# Designing a minibinder for SdhE

The binder covers an arginine-rich surface of the FAD assembly factor SdhE from Salinisphaera. Helices present a tryptophan, a leucine and many charged side chains, beside a loop containing glycine and methionine.

Target sequence: MQAGFFDGMDHGPMGPIGAGPSMRDKMSELRRVRWLCRRGMKELDVLLDRFVTAEYDGLSEQEHAALISLLRREDPDLWYLVMGRMPADDPVEESLLGRIRQFESTQR

Starting minibinder, 81 residues: EPEEEEEFYRIFDKMEEFFDKFLEKNRKKYGDNESYLSGSGYKFFRRAQREIDELMDNKDATLEDARKLFEKVKKEKEKIQ

Structure prediction before any mutation:
Amino acid sequence: MQAGFFDGMDHGPMGPIGAGPSMRDKMSELRRVRWLCRRGMKELDVLLDRFVTAEYDGLSEQEHAALISLLRREDPDLWYLVMGRMPADDPVEESLLGRIRQFESTQR
Amino acid sequence: EPEEEEEFYRIFDKMEEFFDKFLEKNRKKYGDNESYLSGSGYKFFRRAQREIDELMDNKDATLEDARKLFEKVKKEKEKIQ
């Protein structure tokens, strides 16, 4: 442990150790999606959280990529898409939007 | 490696908590409406959100990268306040 206890700047940097992909992959999958779902608008945050909680585990790889694409949009555009005021051009995105909209008030 | 994995998760937990508090304050200050979307607080949050997402997606990211990012976002928040 000569290399590990000298102080926080001790031995070599952490860079080589950060190549633990299985931990990063597991964390980045669900946590990344939940992180991107935080928009700061209460209605949108609740709607997205309900959808992810219910359906994330069942998403195909194509659906996952489409979800990420939707979540990277700016909130005015994402809000209009979720409210059904405009369609998405991508059919996979539009299918996801239809499923997201079902978590609005229908879960009562 | 388990202790590094655990510390890596703790940094993300802290960043998430930091921004949950930030967002709650913004909702109280500006309300839950679209007008806050043009403010510097929202722009700061979205920039930080992108950087944190990129860190989560980067399989070469180190524990030190996460620590540096958290310090950077804390300093950036002080400039807004």

Nothing here is measured in a laboratory: the structures are predictions, and each outcome reflects how a model rates the interface. Every trial alters the template, the best design so far, and is compared with it. Substitutions carry forward only when the design ranks higher.

## Trial 1: F8D

Problem: Binder Phe8, in helix 1, only grazes target Arg24. What does an aspartate do here?

Solution: The design ranks about level. Asp8 finds no lasting partner, which suggests that the ring contributes little and the acid is poorly placed for a salt bridge.

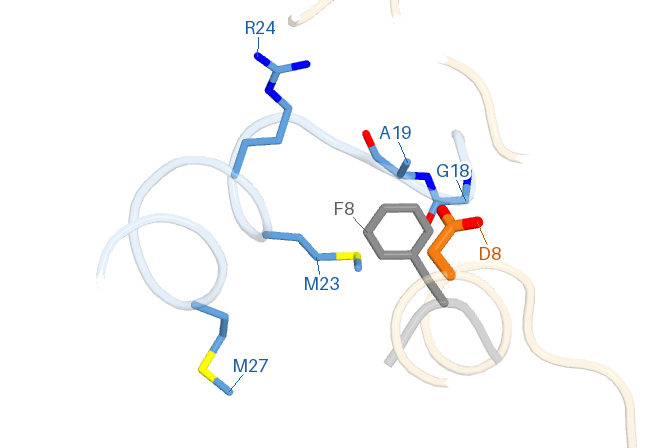
F8D near target Met23, Arg24 and Met27, with the old side chain gray, the new one orange and target residues blue. These views use one predicted model apiece and draw its polar contacts as dashes; the description keeps to bonds found in a majority of the models.

## Trial 2: E4D

Problem: Binder Glu4, in helix 1, has no stable contact with the target. Does shortening it matter?

Solution: The ranking hardly moves. Asp4 also stays out of contact, and the preserved charge probably makes the exchange easy.

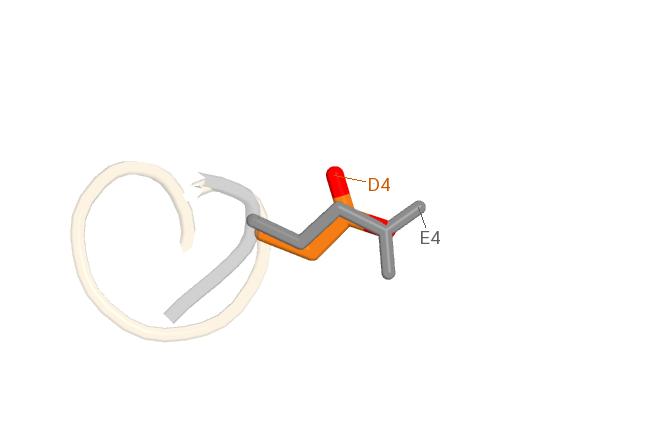
E4D, with the old binder overlaid on the new pose and no target residue near enough to draw.

## Trial 3: Y36F/E64K

Problem: Binder Tyr36, in helix 2, hydrogen-bonds to the backbone of target Arg39 and Gly40. Binder Glu64, in helix 4, has no steady partner. What follows from removing the hydroxyl and reversing the charge?

Solution: The rank is essentially unchanged. Phe36 lies against target Gly40 and Met41, while Lys64 stays unengaged. Binder Tyr42 now bonds to the target's Arg39 backbone, perhaps compensating for the missing hydroxyl.

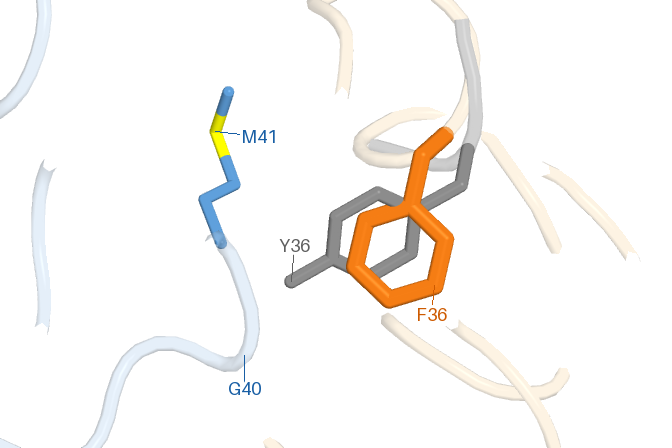
Y36F beside target Gly40 and Met41, with the old binder overlaid on the new pose.

## Trial 4: R27Y/E34G

Problem: Binder loop residue Arg27 brushes target Gly40 and Asp45, and Glu34 in binder helix 2 brushes target Trp79. How do tyrosine and glycine compare?

Solution: They rank alongside the template. The binder shifts, and Tyr27 covers target Gly40 through Lys42 and hydrogen-bonds to Asp45. Binder Glu16 loses target Arg31 and Trp35, so gains and losses may cancel.

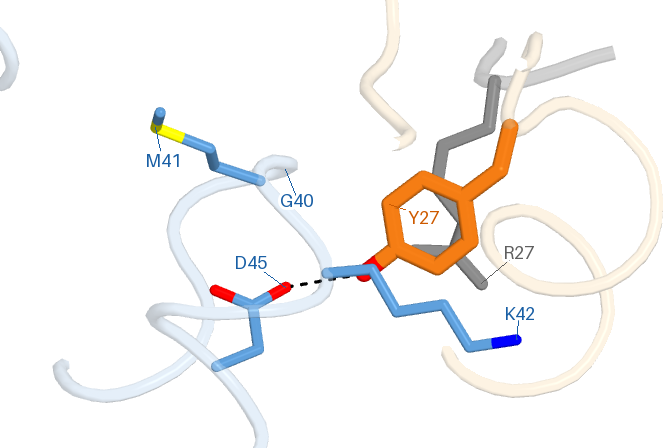
R27Y with target Gly40, Met41, Lys42 and Asp45.

## Trial 5: D13E/F45V

Problem: Asp13 in binder helix 1 forms a salt bridge with target Arg31. Phe45 in binder helix 3 rests on target Trp35 and Arg38. What happens with a longer acid and a smaller hydrophobe?

Solution: This design ranks far lower, and the model cannot place it reliably. Valine may leave a gap beside the tryptophan, or glutamate may misplace the charge; the pair cannot separate these.

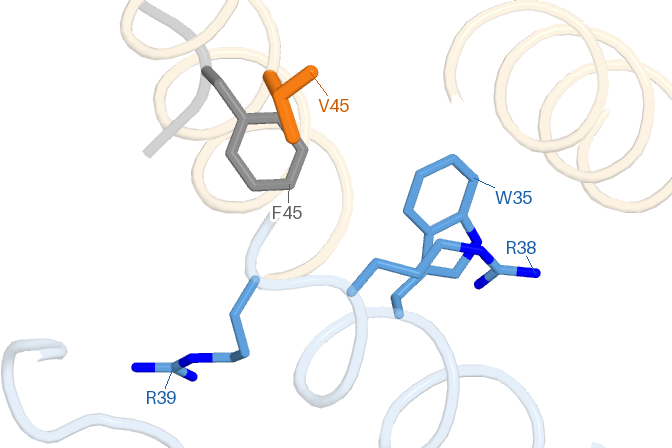
F45V with target Trp35, Arg38 and Arg39.

## Trial 6: E16S/K59H

Problem: Glu16 in binder helix 1 pairs with target Arg31 and Arg38 and touches Trp35. Binder loop residue Lys59 has no regular contact. Where do serine and histidine leave the design?

Solution: About where it stands already. Ser16 only skims target Trp35 and Arg38, and His59 skims target Arg24. Binder Phe12 settles against target Arg31 and Trp35, possibly offsetting the lost salt bridges.

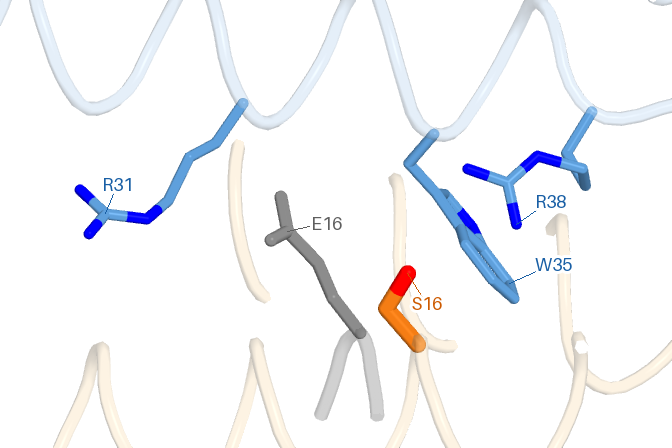
E16S with target Arg31, Trp35 and Arg38.

## Trial 7: F12R/I52A

Problem: Phe12 in binder helix 1 lightly touches target Arg31, while Ile52 in binder helix 3 sits against target Trp35. What do arginine and alanine bring?

Solution: A much lower rank, with no dependable binding arrangement. Repulsion between arginines and lost packing on the tryptophan are both plausible causes.

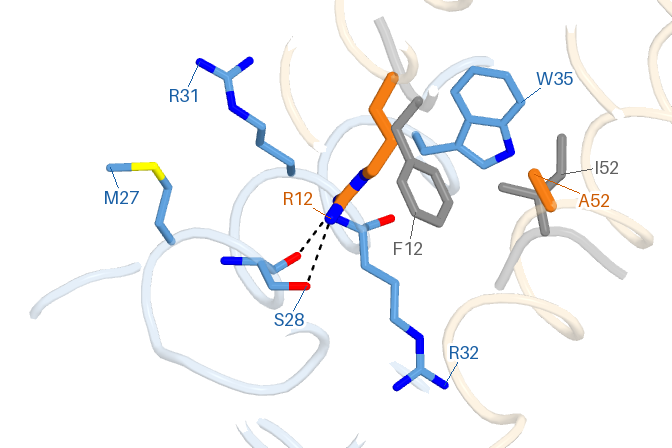
F12R/I52A with target Arg31, Arg32 and Trp35.

## Trial 8: F8Y/Q49H

Problem: Binder Phe8 grazes target Arg24. Gln49 in binder helix 3 lies against target Trp35 and Leu36, hydrogen-bonding to their backbone and that of Arg38. How do tyrosine and histidine fare?

Solution: The pair ranks higher and becomes the template. Tyr8 still only grazes, while His49 keeps the packing and the bonds to target Trp35 and Arg38. Binder Arg46 gains a salt bridge to target Asp75. A rigid polar ring may suit this exposed backbone, although neither substitution is tested alone.

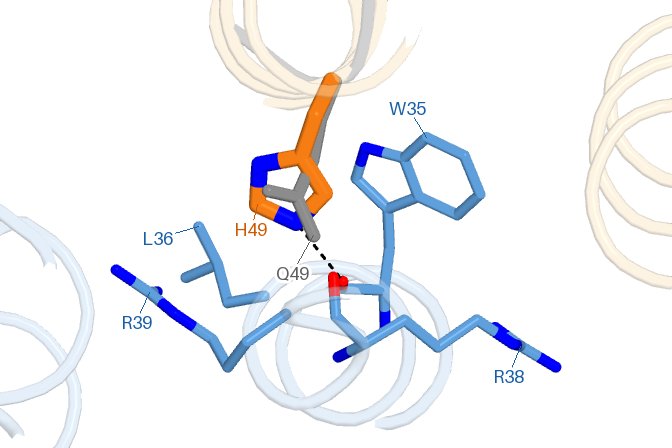
Q49H with target Trp35, Leu36, Arg38 and Arg39, the old binder overlaid on the new pose.

## Trial 9: D20N/D32Q

Problem: Asp20 in binder helix 1 pairs with target Arg38, and binder loop residue Asp32 currently has no steady partner. What if both become neutral amides?

Solution: The design holds roughly the same rank. Asn20 hydrogen-bonds to target Arg38, apparently an adequate replacement, while Gln32 meets target Met41 and Lys42.

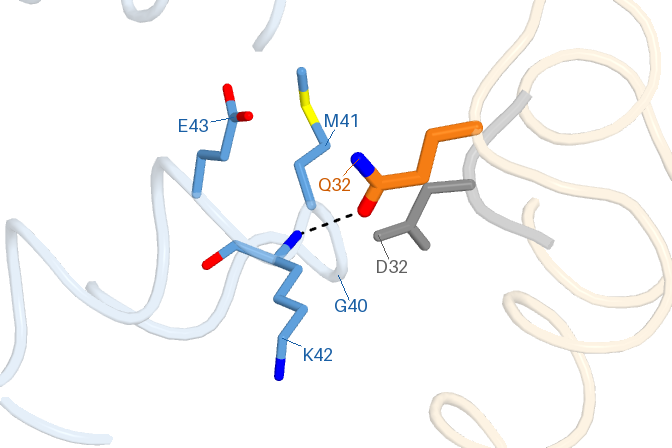
D32Q with target Gly40, Met41, Lys42 and Glu43.

## Trial 10: R46K

Problem: Arg46 in binder helix 3 forms a salt bridge with target Asp75 but sits near the positive target Arg39. Does the kind of basic side chain matter?

Solution: Lysine ranks higher, and R46K joins the template. Lys46 has the same partners, so the contacts do not readily explain the gain. Its smaller charged group may fit more comfortably beside the target's arginine.

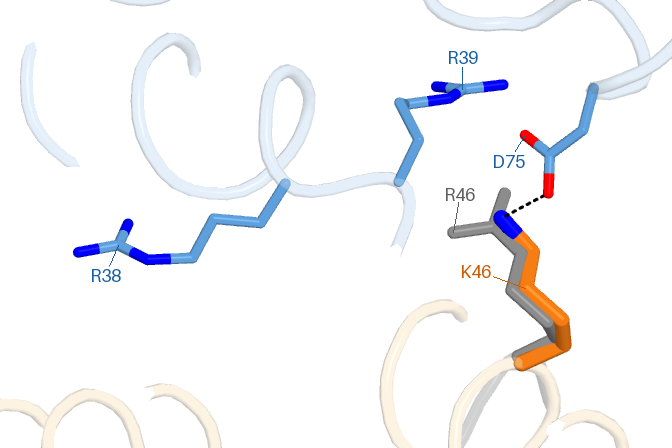
R46K with target Arg38, Arg39 and Asp75.

## Trial 11: E5R/Y42F

Problem: Glu5 in binder helix 1 just reaches target Arg24, and Tyr42 in binder helix 3 hydrogen-bonds to target Asp75. What comes of reversing the charge and removing the hydroxyl?

Solution: The result ranks lower. The binder repositions, Arg5 holds no contact, and Phe42 rests on target Gly40. The lost hydrogen bond, the added positive charge, or both could be responsible.

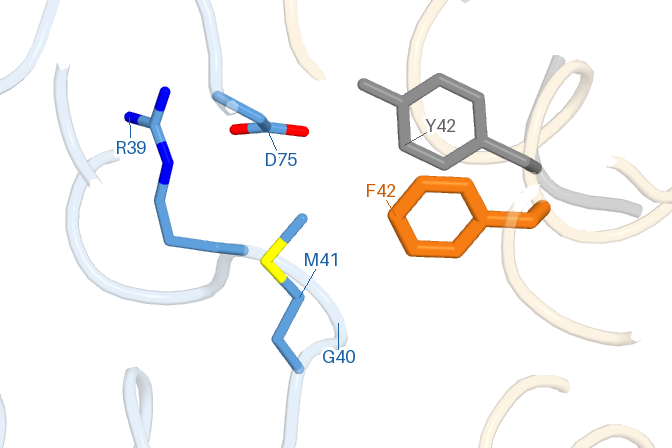
Y42F with target Arg39, Gly40, Met41 and Asp75.

## Trial 12: Y9D/F12L

Problem: In binder helix 1, Tyr9 hydrogen-bonds to target Ser28, and Phe12 now leans on target Arg31. How do aspartate and leucine compare with these rings?

Solution: Together they rank higher, giving a new template. Asp9 forms salt bridges with target Arg24 and Arg31, Leu12 retains the packing, and binder Glu5 pairs with target Arg24. Better charge matching is a likely reason, though the two substitutions are not separated.

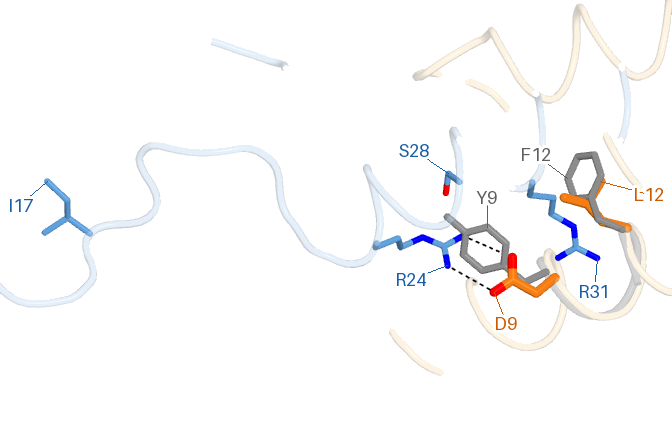
Y9D/F12L with target Arg24, Ser28 and Arg31.

## Trial 13: R27Y/D57Q

Problem: Binder Arg27 now lies against target Lys42. Asp57 in binder helix 3 pairs with target Arg32 and Arg72. What do tyrosine and glutamine change?

Solution: Very little in rank. Tyr27 again covers target Gly40 through Lys42 and bonds to Asp45, while Gln57 hydrogen-bonds to target Arg32. Binder Phe45 loses target Trp35, so the added loop contacts may again come at a cost elsewhere.

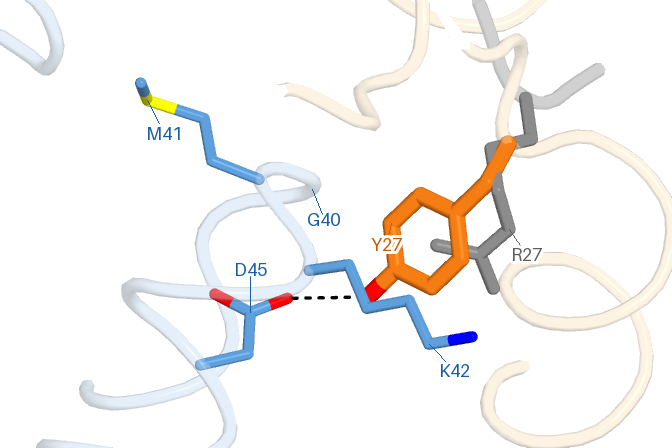
R27Y beside target Gly40, Met41, Lys42 and Asp45.

## Trial 14: I52W

Problem: Binder Ile52 sits against target Trp35. What happens with a much larger hydrophobic side chain?

Solution: Tryptophan ranks far lower. Trp52 still meets target Trp35, but the binder shifts, and its Glu5 and Asp9 lose their salt bridges to target Arg24. The extra bulk probably forces the rearrangement.

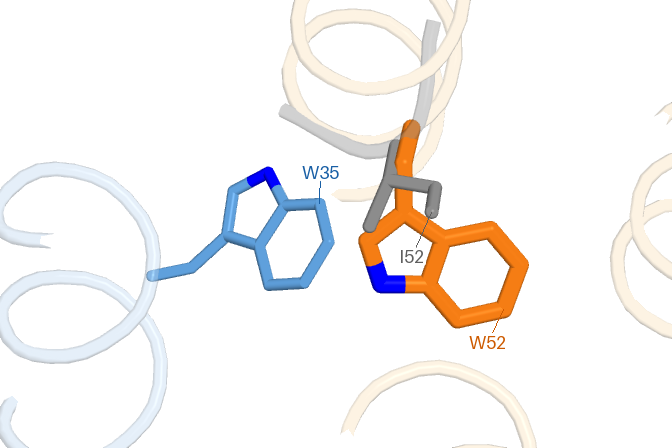
I52W beside target Trp35, with the old binder overlaid on the new pose.

## Trial 15: F19D/Y42L

Problem: Phe19 in binder helix 1 contacts target Trp35, and binder Tyr42 touches and hydrogen-bonds to target Asp75. How do aspartate and leucine perform?

Solution: They rank much lower than the template. In an altered pose, Asp19 still touches target Trp35 and pairs with Arg38, but Leu42 has no steady partner and binder Phe45 leaves the tryptophan. The new salt bridge apparently cannot repay what the rings provide.

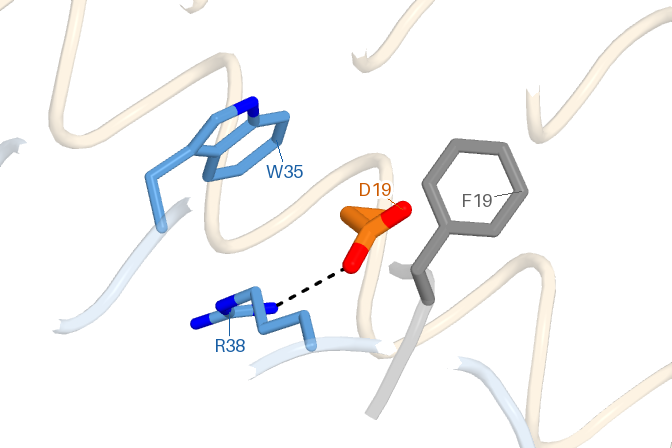
F19D with target Trp35 and Arg38.

## Trial 16: D57Q

Problem: Binder Asp57 forms salt bridges with target Arg32 and Arg72. What does glutamine do on its own?

Solution: It roughly ties with the template. Gln57 lies along target Arg32 and hydrogen-bonds to it, suggesting that a neutral polar group suffices here.

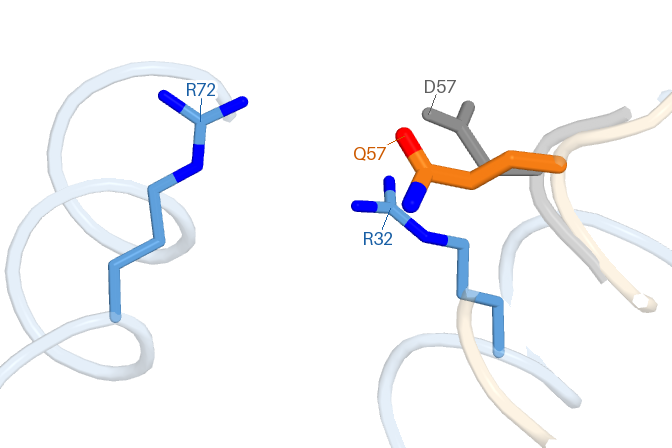
D57Q with target Arg32 and Arg72.

## Trial 17: F45L/A48G

Problem: In binder helix 3, Phe45 rests on target Trp35, Arg38 and Arg39, while Ala48 brushes the same tryptophan. What if both shrink?

Solution: The design ranks lower. Leu45 makes no lasting contact, and Gly48 remains marginal. As with valine earlier, losing the broad ring may cost packing, though glycine could also loosen the helix.

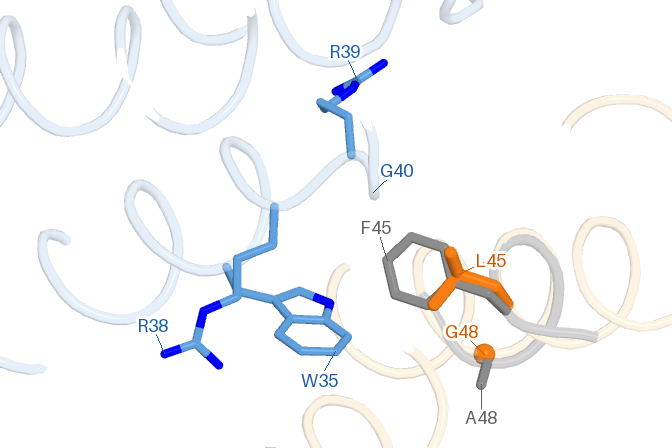
F45L/A48G with target Trp35, Arg38, Arg39 and Gly40.

## Trial 18: D13E/I52M

Problem: Binder Asp13 pairs with target Arg31, and binder Ile52 contacts target Trp35. How do longer side chains of similar chemistry compare?

Solution: A lower rank follows. Glu13 loses the salt bridge and scarcely reaches target Arg31, while Met52 stays on the tryptophan. A misplaced charge or a poorer fit of the flexible methionine could explain it.

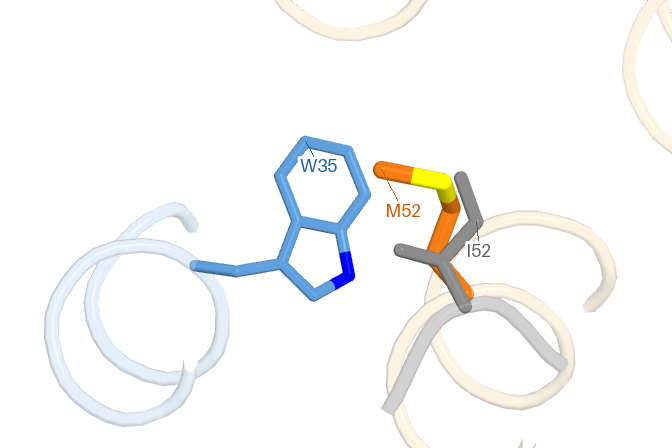
I52M beside target Trp35.

## The resulting design

The overall best carries F8Y/Y9D/F12L/R46K/Q49H. It ranks far higher than the start, and its interface is predicted with confidence.

Final sequence: EPEEEEEYDRILDKMEEFFDKFLEKNRKKYGDNESYLSGSGYKFFKRAHREIDELMDNKDATLEDARKLFEKVKKEKEKIQ

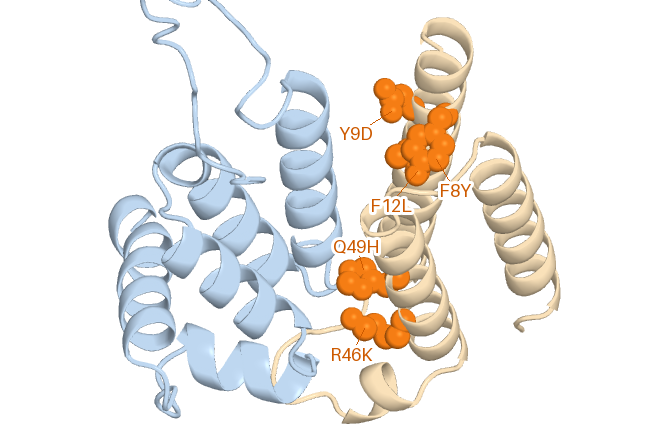
The whole final complex, target pale blue and binder pale orange, with side chains that differ from the start as orange spheres.

## What this target wants

The predictions favor a closely fitted hydrophobic cluster around target Trp35, made of binder Phe19, Phe45, Ile52 and Met56. Beside it, binder His49 combines packing with hydrogen bonds to the target's backbone.

Around that cluster, they favor acids facing the target's arginines: binder Glu5, Asp9 and Asp13 toward target Arg24 and Arg31, with binder Leu12 alongside. Binder Asp53 pairs with target Arg32 and Arg72 but is never varied. Target Asp75 is served by the hydroxyl of binder Tyr42 and by lysine, in preference to arginine, at binder position 46. Binder positions 4, 8, 16, 20, 27, 36 and 57 tolerate the substitutions tried.

The clearest thing to avoid is tryptophan's bulk at binder position 52. Paired substitutions also argue, less directly, against alanine or methionine there, removing the rings at 19 or 45, replacing Tyr42, lengthening Asp13, glycine at 48, and arginine at 5 or 12.